The target was an RNA 2',3'-cyclic phosphodiesterase from Nitriliruptor: MSGEPTWRLFVALPIPDHVRVLGQAALAPARDAGADLTWTRPEGWHLTLAFLGNVPENRVPEVEAAVGGAVRAHGTGPIGCEVTGADRFDGRALFLSVADDPRGAIAALGDAIQTTLAAADLPVTSRPVRPHLTLARGGRRGARVTDEVVAAVAAVAARWEADEVNLVRSHLGDGPARYEPVATWGLTGRA

The starting design was a 65-residue helical minibinder: GARERAEEVVASYSEEELRALLLYGSPDAPFDIAEENEVTEEEATELFDLLMDLEKRFLEEERRR

Here is the predicted structure of the unmutated complex.
């Protein structure tokens, strides 16, 4: 039983504005086909690197230090990103698959961050990162991502460079999730 | 209150469904579950505690197989 204030945190690569605008326009047919799904706000689109869950507020500075340290120590520069297709997880989430250049760079960065957080005894999921952009979720019991919805987003194409890592606080319970960046680090390469 | 609601949300899934979502689904699965069940902010805090504990248990069980 915790009376301690907590923040709900994750670490992610943000989606650049121009990709967000193009993606939003391209999704109109899919939104019609999936009107009963809950669609992620374009402002909230991201590629998750690490999921921490509830973190005591007084440990948030430790999280910031660990993530920043991991990014610096890992030393990657900007990562090329490209949408390669659409799919769904168990009918509950619609997503775009993202390929990276160098290949595996997103997963390696995520692994470095997760490893550093775990070594600091901070809450974190210990799972391989598979780069993907979640577009919609089942919004009610019974709503599912159909073949029609997946096909409607299959033509979406986008390329960009990921050059920042965000520590993000999530807020739930008032429509789709809202995300508040807490800290940001550049992917500048080894200095 | 919020804890009771979070327990109801967890109980509405089979253990097999939760294992699939938490181990083999998106890293964002706790958000998916929270949004599917339209939980409040306070309910989400309780729910995430329950889901993280379940994930730890499931991961330990998978390593023993």
């Amino acid at each position: 039983m915790s009376g301690e204030p907590t923040w709900r945190l994750f670490v992610a690569l943000p989606i650049p504005d121009h990709v967000r605008v193009l993606g939003q326009a391209a999704l109109a047919p899919a939104r019609d086909a999936g009107a009963d799904l809950t669609w992620t706000r374009p402002e909230g689109w991201h590629l998750t690197l690490a999921f921490l869950g509830n973190v005591p507020e007084n440990r948030v500075p430790e999280v910031e230090a660990a993530v920043g340290g991991a990014v610096r120590a890992h030393g990657t520069g900007p990562i090329g990103c490209e949408v390669t297709g659409a799919d769904r997880f168990d009918g509950r989430a619609l997503f775009l698959s993202v390929a990276d250049d160098p290949r595996g760079a997103i997963a390696a960065l995520g692994d470095a961050i997760q490893t550093t957080l775990a070594a600091a005894d901070l809450p974190v999921t210990s799972r391989p990162v598979r780069p993907h952009l979640t577009l919609a979720r089942g919004g009610r019991r019974g709503a599912r991502v159909t073949d029609e919805v997946v096909a409607a987003v299959a033509a979406v194409a986008a390329r960009w460079e990921a050059d920042e890592v965000n520590l993000v606080r999530s807020h739930l319970g008032d429509g789709p999730a809202r995300y508040e960046p807490v800290a940001t680090w550049g992917l500048t390469g080894r200095a | 209150g919020a804890r009771e609601r979070a327990e109801e949300v967890v109980a509405s899934y089979s253990e097999e469904e939760l294992r699939a979502l938490l181990l083999y689904g998106s890293p964002d699965a706790p958000f998916d579950i929270a949004e599917e069940n339209e939980v409040t902010e306070e309910e989400a805090t309780e729910l995430f505690d329950l889901l993280m504990d379940l994930e730890k248990r499931f991961l330990e069980e998978e390593r023993r197989r």

The site on the target combined a hydrophobic patch (Phe10, Phe51, Leu172) with several arginines (Arg8, Arg92, Arg127, Arg137). Binder helices 3 and 4 covered the patch, while helix 2 met target Arg92 and Arg127. All structures and outcomes here were computed, and none was measured experimentally. Each variant was built on the working design, the best one up to that point.

## Variant 1: L21E/Y24A/F48M

In helix 2, binder Leu21 lay against target Arg92, and binder Tyr24 made a backbone hydrogen bond with target Arg130. In helix 4, binder Phe48 touched target Arg8, Phe51 and Leu172.

The variant ranked better and became the working design. Glu21 formed salt bridges with target Arg92 and Arg137, Ala24 met target Phe89, and Met48 lay against target Arg8 and Asn54. An acid plausibly suited the arginines better than leucine had, although no edit was tested alone.

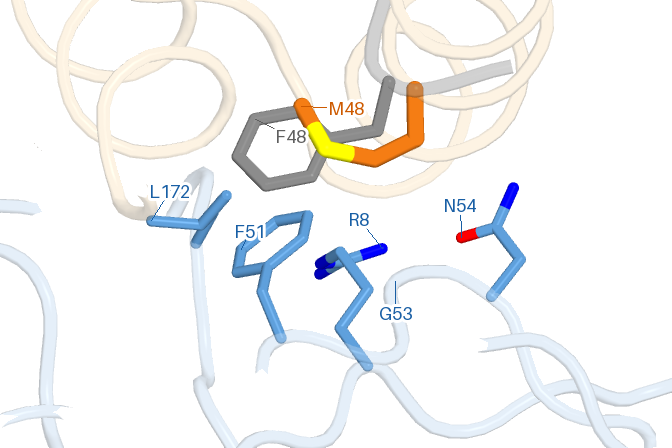
F48M, with the old side chain gray, the new one orange, and target Arg8, Phe51, Asn54 and Leu172 blue. Here and below, any dashes link polar atoms that lie close in one sampled model; a bond that most other predictions lack is treated as absent in the text.

## Variant 2: L22I/E41Y/M52F

Binder Leu22 had a backbone hydrogen bond with target Arg127. In binder helix 4, Glu41 paired with target Arg8, and Met52 rested on target Phe51.

Predicted affinity was lower, and the edits were dropped. Ile22 kept the backbone bond, Tyr41 touched Arg8 without a salt bridge, and Phe52 shifted to target Leu52, Pro123, Val124 and Thr125. Leaving Phe51 may have been costly, but the effects could not be separated.

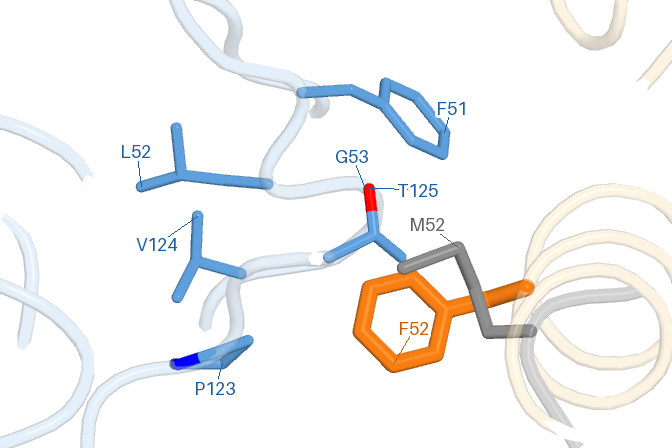
M52F beside target Phe51, Leu52, Pro123, Val124 and Thr125.

## Variant 3: E41D

Binder Glu41, the salt-bridge partner of target Arg8, was shortened by one methylene group.

The modelled interface improved, and the edit was kept. Asp41 retained the bridge and added a backbone hydrogen bond with Arg8, while binder Phe31 and Glu55 gained contact with target Leu172 and Thr125, respectively. The shorter side chain may have let the helices settle more closely.

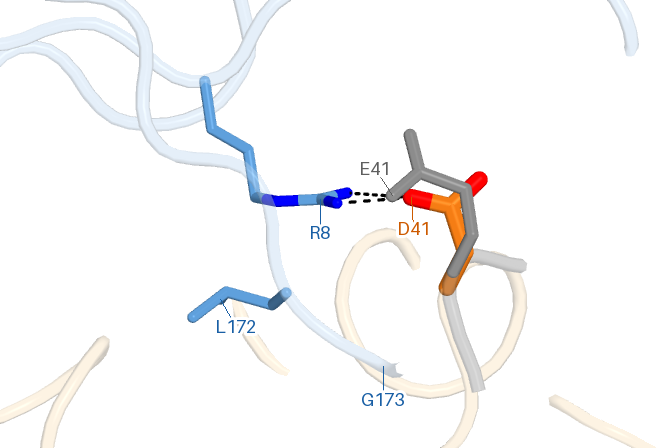
E41D with target Arg8, Leu172 and Gly173.

## Variant 4: E38P

Binder Glu38, in the loop between helices 3 and 4, had no lasting contact with the target.

Proline was computed to be highly unfavorable and was discarded. It made no stable contact either, but binder Phe31 lost target Leu172, and binder Glu35 lost its hydrogen bond to the backbone of target Ala177. Proline restricts backbone geometry, so it probably disturbed how the loop positioned helix 3.

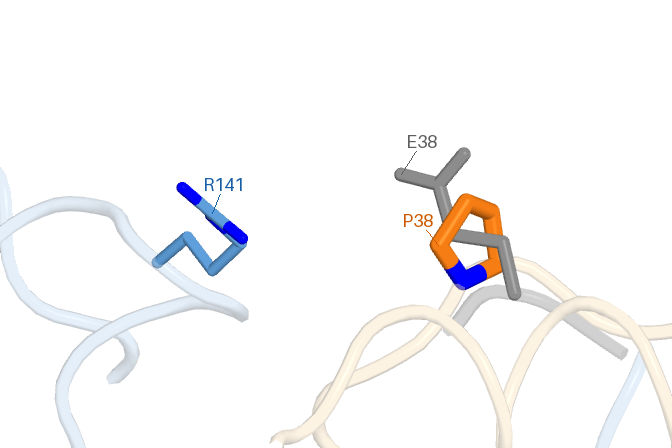
E38P near target Arg141.

## Variant 5: P27G/D28L/F31I

Around the start of helix 3, binder Pro27 touched target Thr48, and binder Asp28 hydrogen-bonded to target His46 and Thr48. Binder Phe31 sat among target Arg8, Phe10, Phe51, Ser170 and Leu172.

Together the edits were predicted to strengthen binding, and all were carried forward. Gly27 only grazed the target, Leu28 lay against target Phe10, His46, Thr48 and Phe51, and Ile31 held on to Phe51 and Leu172. Two aliphatic side chains may have covered the hydrophobic patch better than an acid and a ring.

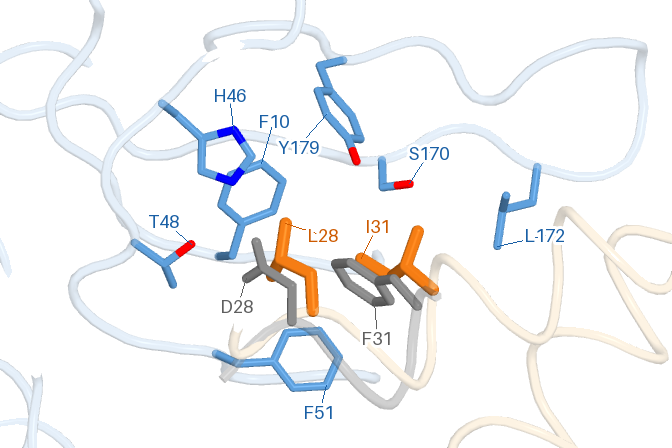
F31I and D28L among target Phe10, His46, Thr48, Phe51 and Leu172.

## Variant 6: D53A

Binder Asp53, in helix 4, had no regular partner on the target.

Predicted affinity was essentially unchanged, so the working design kept aspartate. Alanine found no partner either, suggesting that this position lay outside the interface.

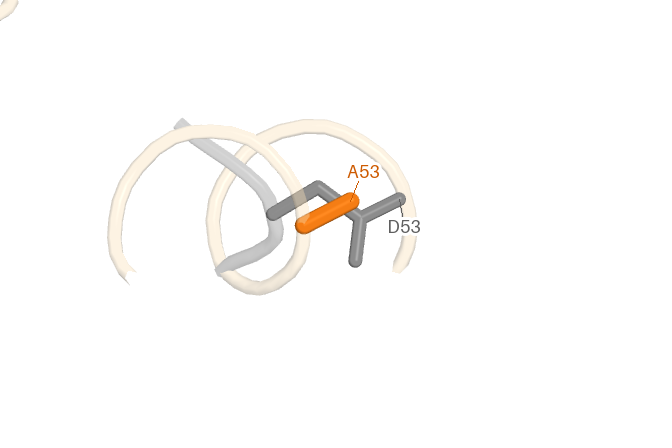
D53A, with no target residue near enough to draw.

## Variant 7: G25Y

Gly25, in a binder loop, made a backbone hydrogen bond with target His132.

The variant ranked about level with the working design and was not adopted. Tyr25 nestled against target Phe89, Phe95, Arg130 and His132, while binder Asn37 lost its hydrogen bond to target Arg140. Gains and losses may have cancelled, since the added packing brought no net benefit.

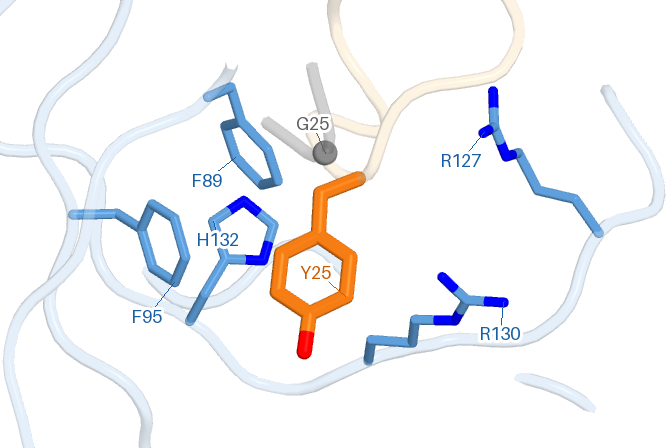
G25Y with target Phe89, Phe95, Arg130 and His132.

## Variant 8: E21T

Binder Glu21 formed salt bridges from helix 2 to target Arg92 and Arg137.

The edit was computed to be neutral, and Glu21 stayed. Thr21 merely brushed Arg92, but binder Glu35 picked up a bridge to Arg137. One acid may thus have stood in for another.

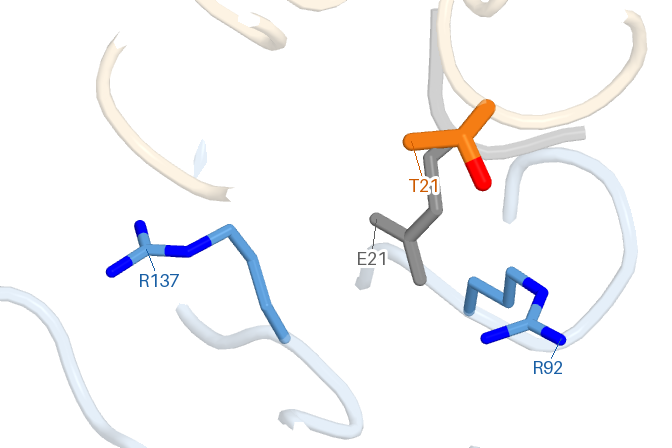
E21T beside target Arg92 and Arg137.

## Variant 9: A20D/A44W/T45Q

Binder Ala20 lightly touched target Asp90 and Arg92. In binder helix 4, Ala44 sat against target Leu172, and Thr45 hydrogen-bonded with target Arg8 and Asn54.

The modelled interface deteriorated sharply, and the edits were rejected. Asp20 came close to the like charge of Asp90. Trp44 spread over target Arg8, Phe51, Asn54 and Leu172, while Gln45 bonded to Asn54 but no longer to Arg8. Repulsion, crowding and the lost bond were all plausible causes.

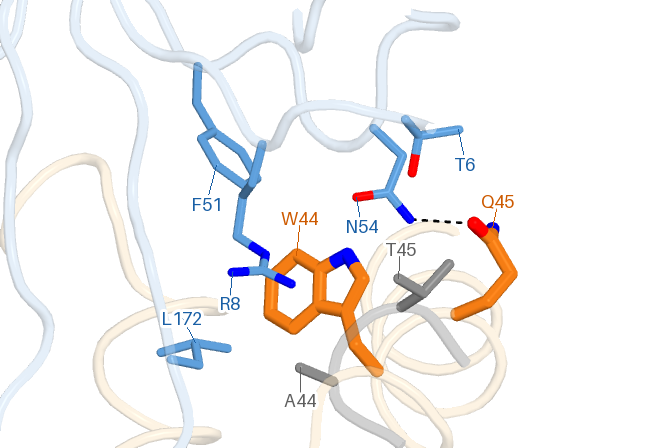
A44W and T45Q with target Arg8, Phe51, Asn54 and Leu172.

## Variant 10: Y13D/A24F/T45N

Binder Tyr13 grazed target Arg140, binder Ala24 touched target Phe89, and binder Thr45 bonded with target Arg8 and Asn54.

This combination ranked worse and was set aside. Asp13 had no persistent contact, whereas Phe24 and Asn45 kept their predecessors' partners. Such small changes in contact did not explain the result.

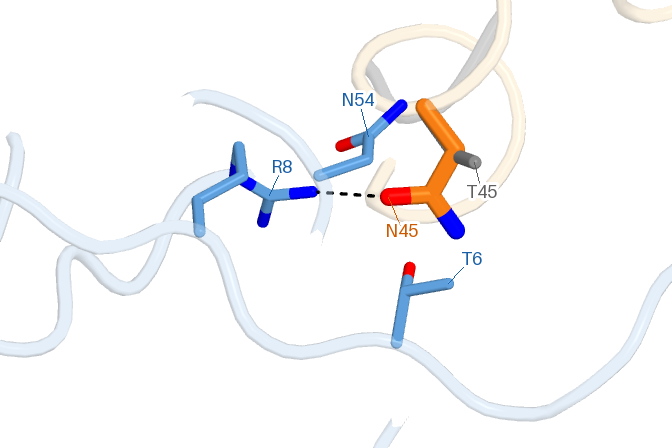
T45N near target Thr6, Arg8 and Asn54.

## Variant 11: S12E/E36D/T45D

Binder Ser12 hydrogen-bonded to target Arg140, binder Glu36 lay against target Gly139, and binder Thr45 again engaged target Arg8 and Asn54.

The edits were predicted to weaken binding and were not kept. Asp36 and Asp45 gained salt bridges to target Arg137 and Arg8, respectively, but Glu12 lost hold of Arg140. The new ion pairs may not have repaid that loss and the cost of stripping water from charged groups.

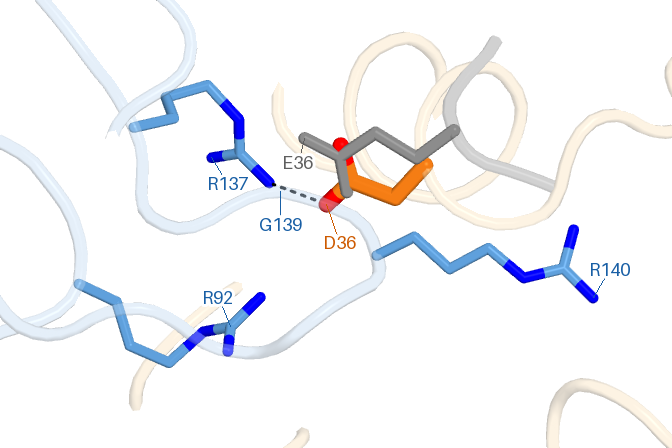
E36D with target Arg92, Arg137, Gly139 and Arg140.

## Variant 12: E21K/E35D/E55D

Three binder glutamates were edited. Glu21 paired with target Arg92 and Arg137, Glu35 touched target Pro176 and bonded to the backbone of target Ala177, and Glu55 engaged target Thr125 and Arg127.

Predicted affinity was far lower, and the working design stood. The variant could not be placed reliably on the target, so its contacts were unknown. Lysine may have been repelled by the arginines, and the shorter acids may have failed to reach their partners.

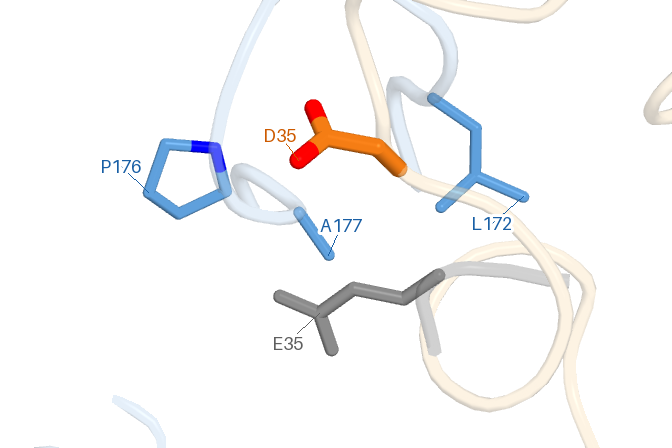
E35D, overlaid on the earlier design's pose, with target Leu172, Pro176 and Ala177.

## Variant 13: P30A

Binder Pro30, early in helix 3, rested on target Phe51.

Alanine was computed to be favorable and entered the working design. Ala30 itself had no consistent contact, but binder Ser12, Tyr13 and Glu17 gained packing against target Arg140, Gly139 and Arg92, respectively. Some contacts lapsed, including the bridge from binder Glu21 to Arg92. The benefit was probably indirect, with removal of the proline letting the helices readjust.

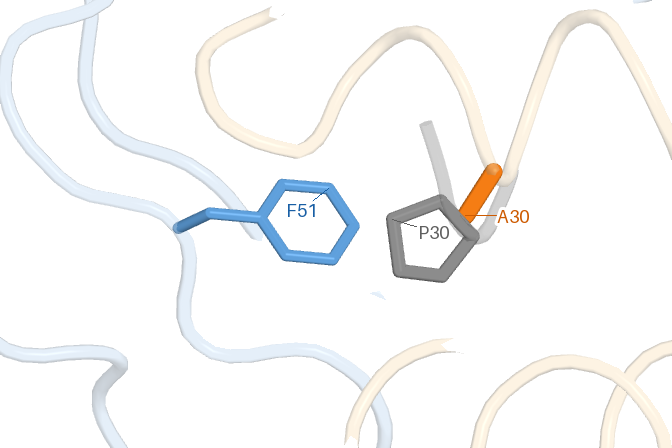
P30A beside target Phe51.

## Variant 14: G25D/I31F/N37D

Binder Gly25 skimmed target Arg127 and His132, and binder Asn37 hydrogen-bonded to target Arg140. Binder Ile31 fitted among target Phe10, Phe51, Ser170, Leu172 and Tyr179.

The variant ranked much worse and was abandoned. Asp25 bonded to target His132 and Thr134, Phe31 additionally reached target Arg8, and Asp37 paired with Arg140. However, binder Ser12 lost its packing against Arg140, and binder Glu17 lost target Gly138. Extra bulk or charge may have shifted the binder away from that target loop.

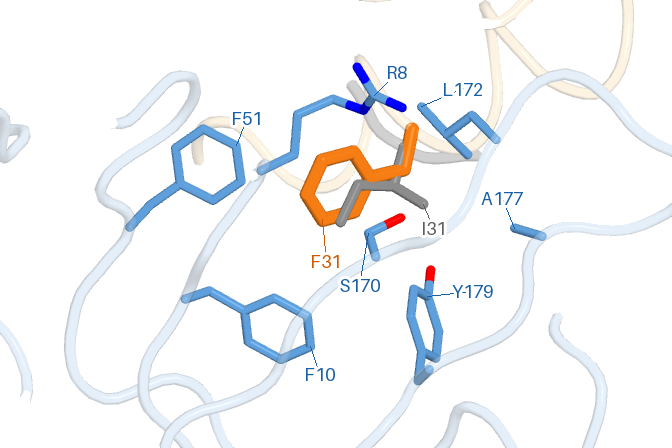
I31F among target Arg8, Phe10, Phe51, Leu172 and Tyr179.

## Variant 15: A44M

Binder Ala44, whose side chain is only a methyl group, sat against target Leu172.

Methionine was predicted to weaken binding greatly, so alanine remained. No trustworthy placement of the binder emerged. This single edit suggested that the position had little room, in keeping with the earlier variant containing Trp44.

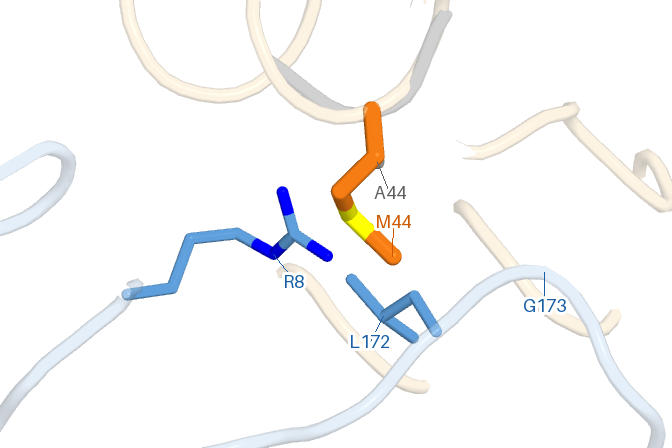
A44M, overlaid on the earlier design's pose, with target Arg8, Leu172 and Gly173.

## Variant 16: D41K

This edit reversed the charge of binder Asp41, which formed a salt bridge with target Arg8.

The ranking hardly moved, and Asp41 was retained. Lys41 lay against target Gly173 instead, and binder Ile31 lost contact with target Leu172. The bridge was apparently dispensable, perhaps because the flexible lysine could turn away from Arg8.

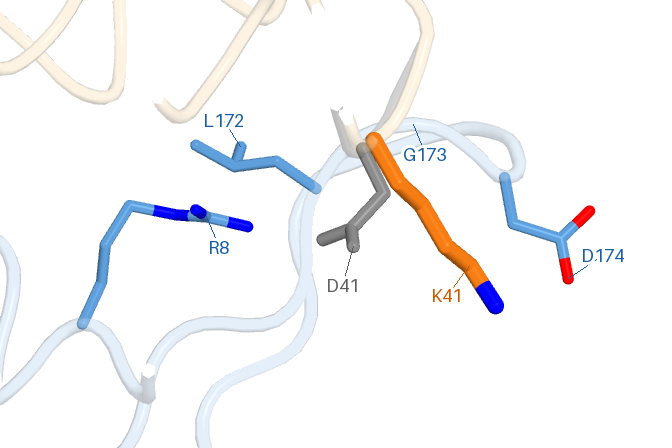
D41K with target Arg8, Leu172, Gly173 and Asp174.

## What the predictions favored

The best design carried L21E/Y24A/P27G/D28L/P30A/F31I/E41D/F48M and ranked far better than the start, with a confidently modelled interface: GARERAEEVVASYSEEELRAELLAGSGLAAIDIAEENEVTDEEATELMDLLMDLEKRFLEEERRR

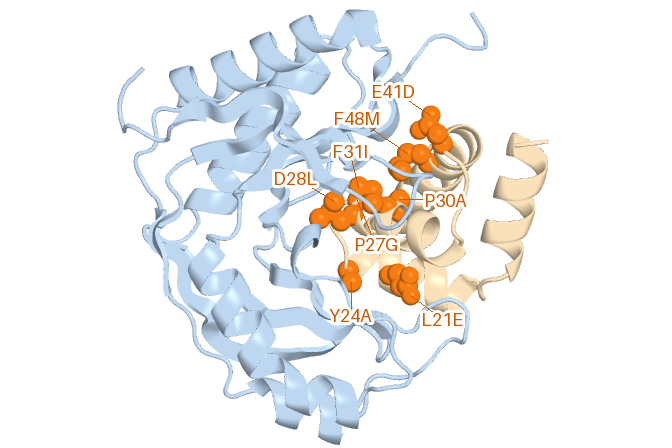
The final complex, with the target pale blue, the binder pale orange and the side chains that differ from the start as orange spheres.

The predictions favored a nonaromatic, hydrophobic center on the binder: Leu28, Ile31, Met48 and Met52 over the target's Phe10, Phe51 and Leu172 patch, although these positions were only edited in groups. Single edits supported small alanines at binder positions 30 and 44, and aspartate over glutamate at 41.

Around that center, binder Glu17, Glu21, Glu35, Glu36, Asp41 and Glu55 met target arginines, though the acids at 21 and 41 could each be replaced without clear cost. Binder Thr45 hydrogen-bonded with target Arg8 and Asn54, and every variant replacing it ranked worse, always alongside other edits.

The predictions disfavored bulk at binder position 44 and proline at 30 or 38. Less certainly, they argued against an acid at binder position 20, near target Asp90, and a lysine at 21, facing the target's arginines.